# Fitting a nanobody to the strand surface of a PAAR protein

A surface built largely from β-strands poses a mixed chemical problem: a binder must cover nonpolar side chains without leaving nearby polar groups short of partners. The target here, a PAAR domain-containing protein from Paraburkholderia bannensis, presents such a surface, bordered by loops. Every structure and binding effect below is a computational judgment of a predicted interface, not a measurement.

Target sequence: MRRNVLLQGDKSSAGGVVTQGIQGTFNNGVLLAFLGATVSCPACNTTGYIVPTGPRLAGDLMGKRVALDGDLCACRCSPQPTMRASNSGVARTFDVGALAGLS

Starting nanobody: QVQLVESGGGLVQAGGSLRLSCAASGLTLSTYAVGWFRQAPGKEREFVAAIYGGWFTFYADSVKGRFTISRDNSKNTQYLQMNSLKPEDTAVYYCAAQEKNRFFDVENAAYWGQGTQVTVSS

Here is the predicted structure of the unmutated complex.
């Protein structure tokens, strides 16, 4: 399973824009987004933040947990918008079979 | 019968520190988004800080760098360490808990504490 990393500037399904990234993670001038990074959501006129959904590896990067494609924007929209990764250059990869194969 | 009980408020001089506690019963704090709001006289209740389960913390801009939110899961208690206090921090501070995947907002809070007064004198 591969989930692309969200970047500062990435959009939600409601047009929200990620406004924060992890300092020290410059990738061609664009920062990686993180869980709790703010999202400016024009649909409900709130500043939301990225909350996790789905499987992810444990651990952090520079004290932050990396946000992934398909995470949600916790803003006042209902249902909560889905975050969409704009670039496939950085991803997290899981071996779902290894987790399930020991039963 | 969920209860959130704040403690640790009081009177302190500007530049001082206080530590607020919020002890929970009837719910497990680690499965909620938990945090603090405050209300100064004549103002609306405003967000201060929150901790989203084991995922992240976030702060209002007015307190960032001065306040630190934390949680002790073994005691089912969250804490707000307030340093470099200013007179504008004077308010009633409320502990609140809500669903982890929801916007942390007055309207979304499922449970509230009674509030604890913090007064910062100049």
């Amino acid at each position: 399973m591969r989930r692309n990393v969200l970047l500062q500037g990435d959009k939600s399904s409601a047009g929200g824009v990620v406004t924060q990234g992890i300092q020290g993670t410059f990738n061609n001038g664009v920062l990686l987004a993180f869980l709790g990074a703010t999202v400016s959501c024009p649909a409900c006129n709130t500043t939301g933040y990225i909350v996790p959904t789905g499987p992810r590896l444990a651990g952090d990067l520079m004290g932050k947990r990396v946000a992934l494609d398909g995470d949600l924007c916790a803003c006042r929209c209902s249902p909560q918008p889905t975050m969409r990764a704009s670039n496939s250059g950085v991803a997290r990869t899981f071996d779902v079979g290894a987790l399930a194969g020991l039963s | 019968q969920v209860q959130l009980v704040e403690s640790g408020g009081g009177l302190v001089q500007a530049g001082g520190s206080l530590r607020l506690s919020c002890a929970a019963s009837g719910l497990t704090l680690s499965t909620y988004a938990v945090g603090w709001f405050r209300q100064a006289p004549g103002k609306e209740r405003e967000f201060v800080a929150a901790i989203y389960g084991g995922w992240f913390t976030f702060y209002a801009d007015s307190v960032k760098g001065r306040f630190t939110i934390s949680r002790d899961n073994s005691k089912n208690t969250q804490y707000l360490q307030m340093n470099s206090l200013k007179p504008e921090d004077t308010a009633v501070y409320y502990c609140a808990a809500q669903e982890k995947n929801r916007f942390f907002d007055v309207e979304n809070a499922a449970y509230w504490g009674q509030g604890t007064q913090v007064t910062v004198s100049s």

Numbering runs sequentially along each chain, not by an antibody scheme. The nanobody engages through two loops. In CDR2, its Tyr52, Trp55, Phe56 and Phe58 cover a patch around target Tyr49, to which Tyr52 also hydrogen-bonds. In CDR3, its Asn101, Phe103, Phe104 and Asp105 extend the interface toward target Arg76 and Gln80.

Each mutant is made from the running best, initially this starting design. All substitutions are in the nanobody.

## Mutant 1

In CDR2, Gly53 to Ser is paired with Phe58 to His. Gly53 has no steady target contact, while Phe58 rests against target Tyr49.

Predicted target engagement improves, and both substitutions are carried forward. Ser53 makes no lasting contact, and His58 still meets target Tyr49. Histidine keeps a flat ring while adding polarity, which may suit this surface, but the contacts do not reveal which substitution helps.

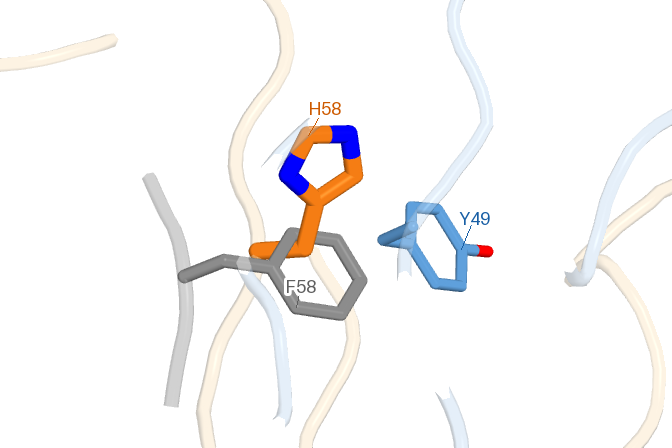
Phe58 to His beside target Tyr49, with the old side chain gray, the new one orange and target residues blue. Here and below, any dashes link polar atoms that lie close in one sampled model; some don't hold up in repeat predictions, and the text doesn't count them.

## Mutant 2

This mutant combines Phe56 to Leu in CDR2 with Asn101 to Lys in CDR3. Phe56 covers target Leu35, Gly36 and Tyr49. Asn101 touches target Val51 and has a backbone hydrogen bond with Gln80.

In the modelled complex, the mutant binds far less favorably than the running best and is dropped. It has no reliable pose. A long, charged lysine may fit poorly beside target Val51, though either substitution could be responsible.

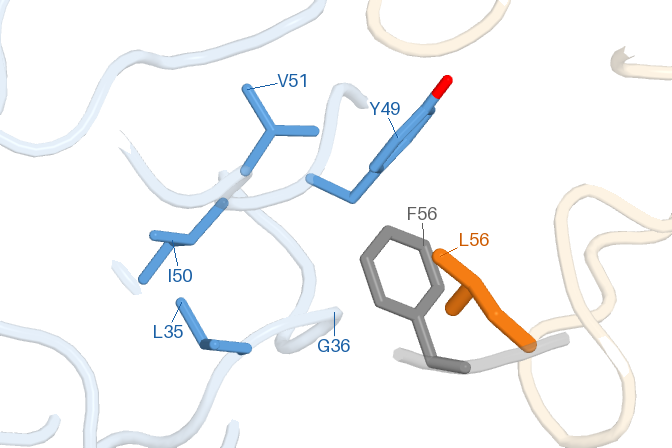
Phe56 to Leu near target Leu35, Gly36 and Tyr49.

## Mutant 3

Ala33 to Thr in CDR1 accompanies Phe104 to Tyr and Ala110 to Asp in CDR3. Phe104 has a backbone hydrogen bond with target Tyr49; neither alanine makes steady contact.

Predicted binding goes down sharply, so none is kept. Without a trustworthy pose, the cause is unresolved. Even residues away from the target could matter by shaping the loops.

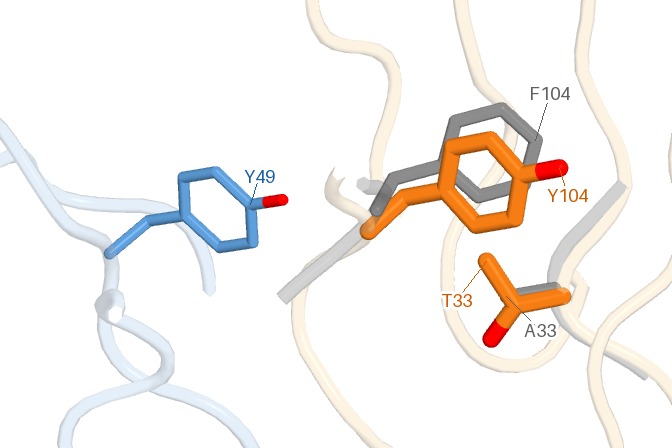
Phe104 to Tyr and Ala33 to Thr, with target Tyr49.

## Mutant 4

CDR3 receives Arg102 to Leu and Asp105 to Tyr. Arg102 only brushes target Tyr49, Ala74 and Gln80, while Asp105 forms a salt bridge with target Arg76.

Computed engagement is greatly reduced, and the running best stands. The pose is uncertain, but neutral tyrosine cannot replace the aspartate's charge, a plausible part of the loss.

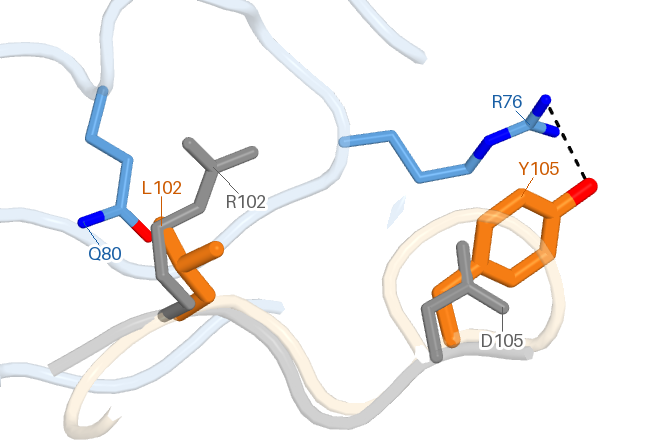
Arg102 to Leu and Asp105 to Tyr, with target Arg76 and Gln80.

## Mutant 5

The substitutions are Trp55 to Ile, Phe103 to Pro and Asp105 to Tyr. Trp55 leans on target Pro52, Phe103 nestles among target Tyr49, Ala74, Cys75 and Arg76, and Asp105 pairs with that arginine.

The mutant is predicted to bind much less favorably and is set aside. No dependable pose emerges. Removing two aromatic side chains and a charge, while constraining the backbone with proline, offers several possible causes.

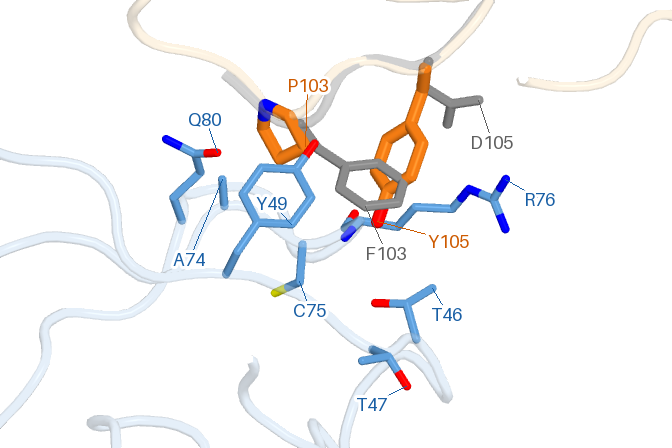
Phe103 to Pro and Asp105 to Tyr near target Tyr49, Cys75 and Arg76.

## Mutant 6

Arg102 to Val and Phe103 to Trp alter neighbors in CDR3. The arginine grazes the target, whereas the phenylalanine sits against target Tyr49 and Ala74 through Arg76.

Expected binding falls steeply, leaving the running best unchanged. The nanobody cannot be placed with confidence. Tryptophan may be too bulky here, or β-branched valine may disturb the loop.

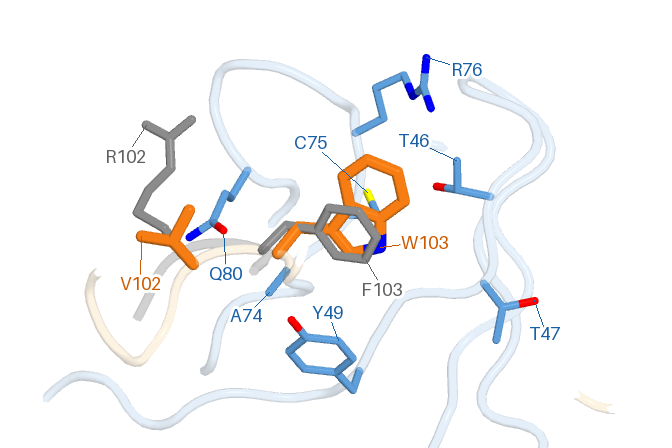
Phe103 to Trp and Arg102 to Val near target Tyr49, Ala74 and Arg76.

## Mutant 7

Leu29 to Phe in CDR1 joins Thr57 to Pro and His58 to Met in CDR2. Of the old residues, only His58 steadily touches the target, at Tyr49.

Predicted engagement is reduced, and the mutant is not kept. The pose shifts: Met58 meets target Gly36 and Tyr49, Ser53 hydrogen-bonds to the backbone of target Pro52, and Trp55 reaches target Leu35 and Arg56. Meanwhile, Asn101 leaves target Val51, and Phe104 loses its backbone hydrogen bond with target Tyr49. The gains in CDR2 apparently fail to offset the losses in CDR3.

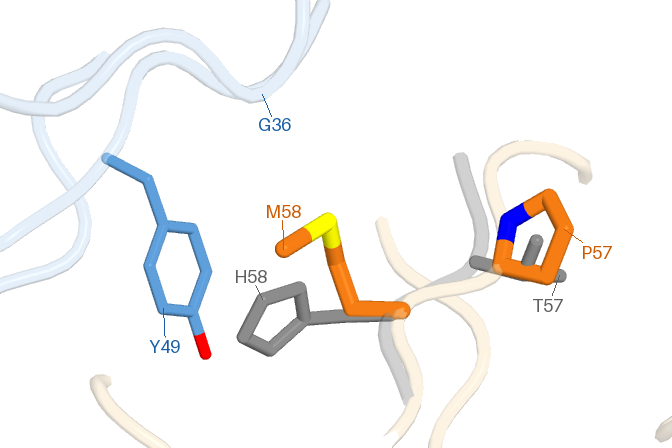
His58 to Met and Thr57 to Pro, with target Gly36 and Tyr49.

## Mutant 8

Trp55 to Thr and Phe56 to Gln make CDR2 more polar. Trp55 contacts target Pro52, and Phe56 lies over target Leu35, Gly36 and Tyr49.

As modelled, this mutant binds far less favorably and is discarded. Its placement is unreliable. Losing both rings together may remove too much nonpolar contact, although this does not show that each is needed.

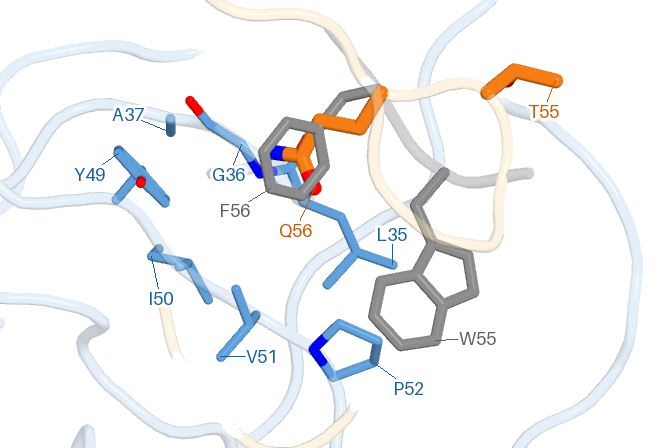
Phe56 to Gln and Trp55 to Thr near target Leu35, Gly36, Tyr49 and Pro52.

## Mutant 9

Leu29 to Phe now comes with Lys100 to Arg and Arg102 to Gly in CDR3. Leu29 and Lys100 lack steady target contacts, and Arg102 makes only glancing ones.

Predicted binding drops a long way, so the running best remains. There is no convincing pose, and the old contacts do not explain the loss. Glycine might make the loop too flexible.

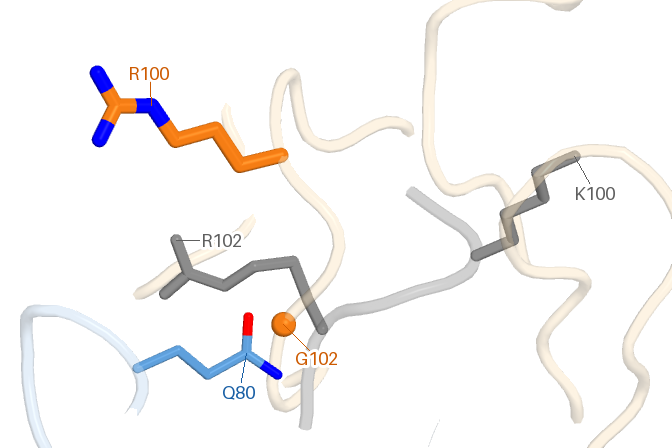
Arg102 to Gly and Lys100 to Arg, with target Gln80.

## Mutant 10

Phe56 to Thr is combined with Phe104 to Tyr and Ala109 to Val. Phe56 covers target Leu35, Gly36 and Tyr49, and Phe104 has its backbone hydrogen bond with that tyrosine. Ala109, in CDR3, has no steady contact.

Computed engagement is greatly improved, and this mutant becomes the running best. Thr56 touches target Gly36, Tyr104 lies against target Tyr49, and Val109 makes no lasting contact. Tyr52 gains contact with target Gly36 but loses its hydrogen bond to Tyr49, while Phe103 gives up target Tyr49 and Ala74.

The smaller threonine may let CDR2 settle closer to target Gly36, where the absence of a side chain leaves the backbone accessible. No substitution can be credited alone. Phe104 to Tyr was also in mutant 3, so the accompanying changes evidently matter.

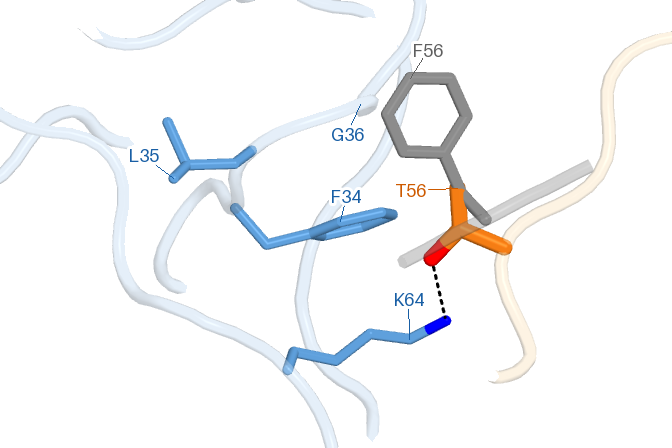
Phe56 to Thr near target Phe34, Leu35, Gly36 and Lys64.

## Mutant 11

Trp55 to Val is paired with Asn101 to Ser. Trp55 now only skims target Lys64, while Asn101 retains its contacts with target Val51 and Gln80.

The modelled mutant binds much less favorably and is dropped. No pose is well supported. Serine may be too short to reach target Val51, or the tryptophan may matter more than its light contact suggests.

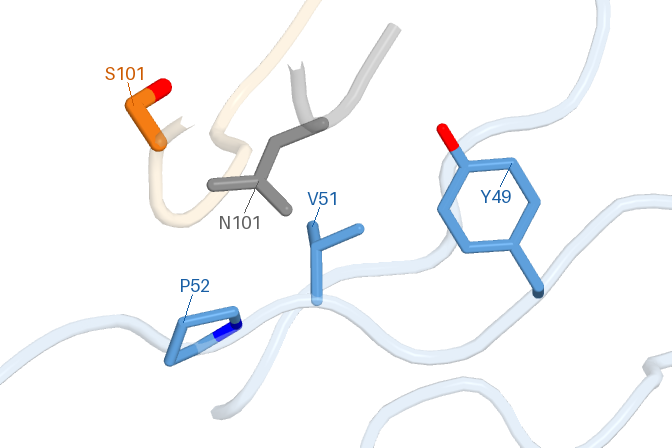
Asn101 to Ser near target Tyr49, Val51 and Pro52.

## Mutant 12

This mutant carries Trp55 to Asp, Phe103 to Ile and Tyr104 to Phe. Trp55 brushes target Lys64, Phe103 now rests on target Thr46, Cys75 and Arg76, and Tyr104 meets target Tyr49.

Expected binding goes far down, and nothing is carried forward. With the pose unresolved, one possibility is that branched isoleucine cannot reproduce the flat face of Phe103.

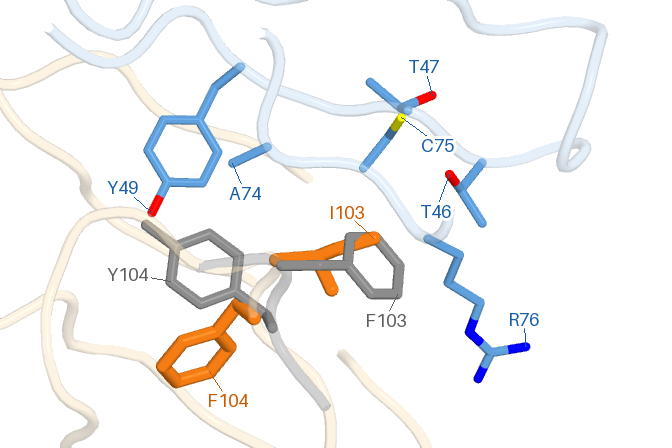
Phe103 to Ile and Tyr104 to Phe near target Thr46, Tyr49, Cys75 and Arg76.

## Mutant 13

His58 to Met accompanies Phe103 to Leu and Tyr104 to Phe. In the running best, His58 touches target Gly36 and Tyr49 and hydrogen-bonds to the glycine's backbone. The two CDR3 rings cover target Thr46, Tyr49, Cys75 and Arg76.

Predicted engagement is sharply reduced, so the running best holds. The pose is again uncertain. Methionine cannot donate histidine's side-chain hydrogen bond, which may compound any loss of fit in CDR3.

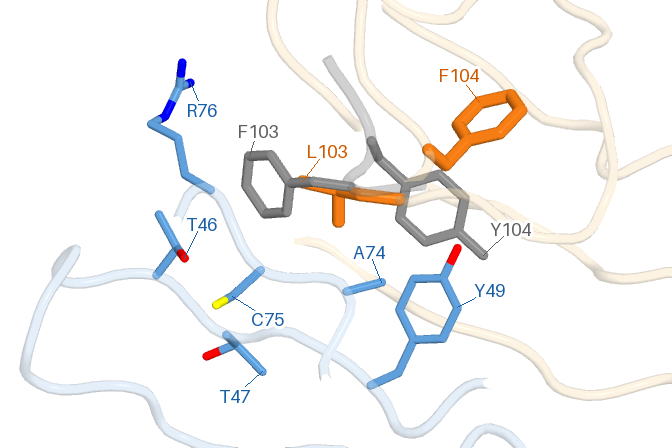
Phe103 to Leu and Tyr104 to Phe near target Thr46, Tyr49, Cys75 and Arg76.

## Mutant 14

Trp55 to Leu and Tyr104 to Leu replace residues that respectively graze target Lys64 and rest on target Tyr49.

In the computed complex, the mutant binds far less favorably and is set aside. The pose shifts, and neither leucine makes steady contact. Thr56 gains a hydrogen bond to the backbone of target Gly36, His58 reaches target Thr47, and Phe103 regains target Ala74. However, His58 loses its hydrogen bond and its contact with target Tyr49, and Tyr52 leaves target Gly36. Tyr104 may therefore help position CDR2 as well as its own loop.

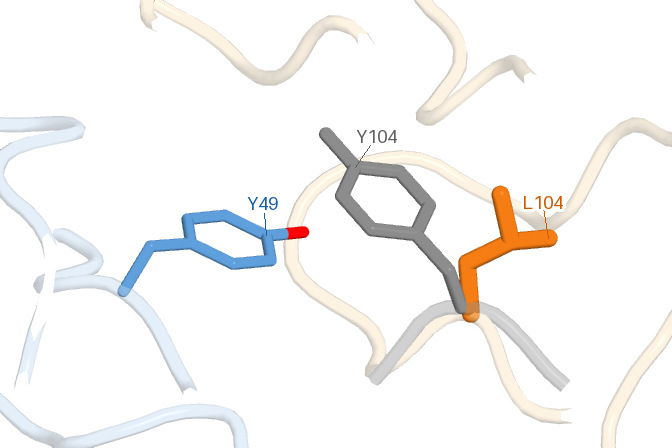
Tyr104 to Leu, with target Tyr49.

## Mutant 15

His58 to Ser is paired with Tyr104 to Phe. Both old residues touch target Tyr49, and His58 also hydrogen-bonds to target Gly36.

Predicted binding falls steeply, and neither is kept. Ser58 and Phe104 lack steady contacts, and Tyr52 leaves target Gly36, although Phe103 picks up target Ala74. Serine is polar but probably too short to stand in for histidine; the missing tyrosine hydroxyl may also contribute.

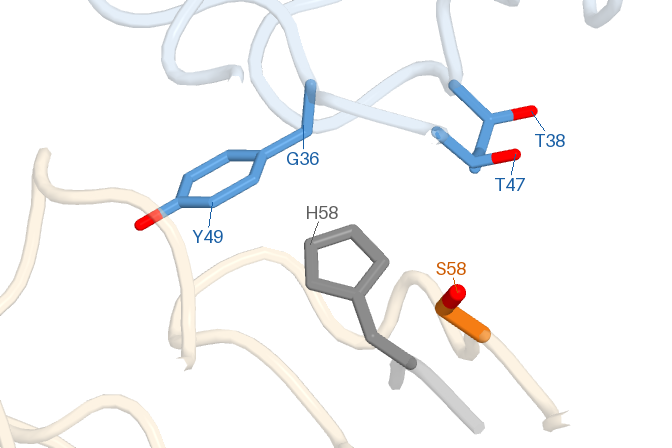
His58 to Ser near target Gly36, Thr38, Thr47 and Tyr49.

## Mutant 16

Tyr104 to Phe comes with Ala110 to Lys. Tyr104 lies against target Tyr49, while Ala110 has no steady contact.

Modelled engagement is greatly reduced, leaving the running best in place. Neither new residue holds a contact. Thr56 reaches target Phe34, His58 reaches target Thr47, and Asn101 gains a backbone hydrogen bond with target Tyr49. Yet Tyr52 and His58 lose the same contacts as in mutant 14.

This recurrence suggests that tyrosine's hydroxyl helps sustain the arrangement. No target partner for that hydroxyl is evident, however, and an effect of Lys110 cannot be excluded.

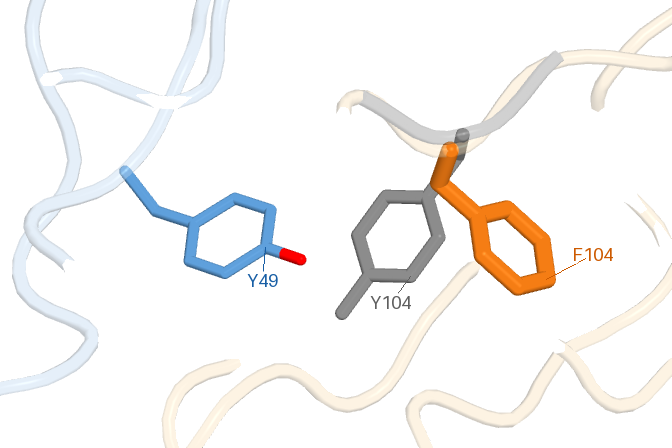
Tyr104 to Phe, with target Tyr49.

## Mutant 17

The substitutions are His58 to Ala, Asn101 to Pro and Asp105 to Glu. His58 contacts target Gly36 and Tyr49, Asn101 contacts target Val51 and Gln80, and Asp105 pairs with target Arg76.

The mutant is expected to bind much less favorably and is discarded. It has no dependable pose. Glutamate preserves the charge, but its extra length, the lost histidine ring or proline's backbone constraint could each be costly.

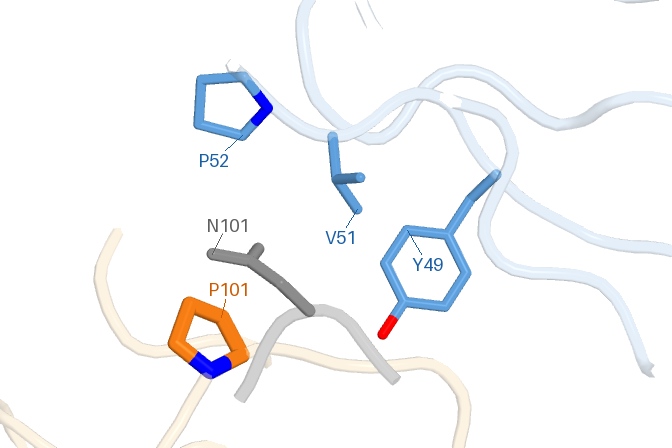
Asn101 to Pro near target Tyr49, Val51 and Pro52.

## Mutant 18

His58 to Phe restores a starting residue, alongside Phe103 to Tyr. His58 engages target Gly36 and Tyr49, and Phe103 sits on target Thr46, Cys75 and Arg76.

Computed binding drops sharply, and the running best stands. No reliable pose is found. Phenylalanine lacks histidine's hydrogen-bonding nitrogens, and an added hydroxyl at position 103 may find no room or partner.

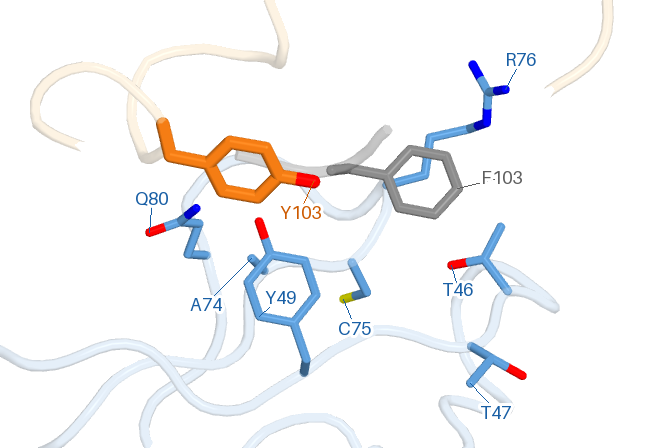
Phe103 to Tyr near target Thr46, Cys75 and Arg76.

## What this target wants from a binder

The overall best is mutant 10, predicted to bind far better than the start, with a confidently modelled interface. It carries Gly53 to Ser, Phe56 to Thr, Phe58 to His, Phe104 to Tyr and Ala109 to Val.

Final nanobody: QVQLVESGGGLVQAGGSLRLSCAASGLTLSTYAVGWFRQAPGKEREFVAAIYSGWTTHYADSVKGRFTISRDNSKNTQYLQMNSLKPEDTAVYYCAAQEKNRFYDVENVAYWGQGTQVTVSS

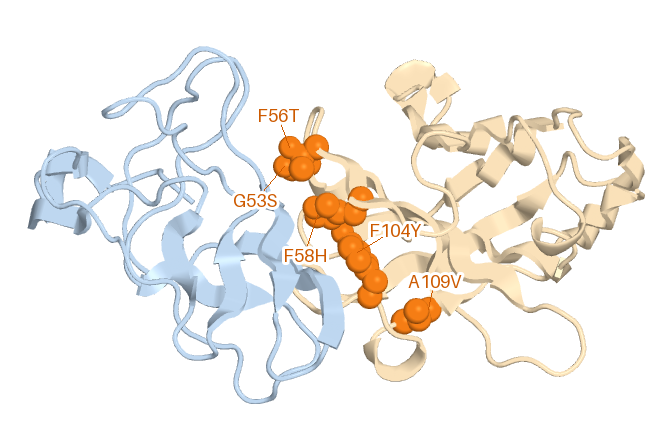
The final complex, with the target pale blue, the nanobody pale orange and side chains that differ from the start as orange spheres.

Because substitutions always come in groups, preferences at single positions are inferences. Around target Tyr49, the predictions favor rings bearing polar groups: nanobody Tyr52, His58 and Tyr104, supported by a backbone hydrogen bond between Arg102 and that target tyrosine. Over target Gly36, they favor a compact Thr56 beside Tyr52, with His58 hydrogen-bonding to the target backbone.

Elsewhere in CDR3, they favor a plain phenyl ring at Phe103 against target Thr46, Cys75 and Arg76, a short acid at Asp105 to pair with that arginine, and a small amide at Asn101 beside target Val51, with a backbone hydrogen bond to target Gln80.

The predictions argue against replacing nanobody Asn101, Arg102, Phe103 or Asp105, or removing His58 or Tyr104 from the final arrangement. They also favor keeping Trp55 despite its light contact, since every mutant lacking it fares far worse. Finally, they discourage gaining new contacts at the expense of those already organized around target Gly36 and Tyr49.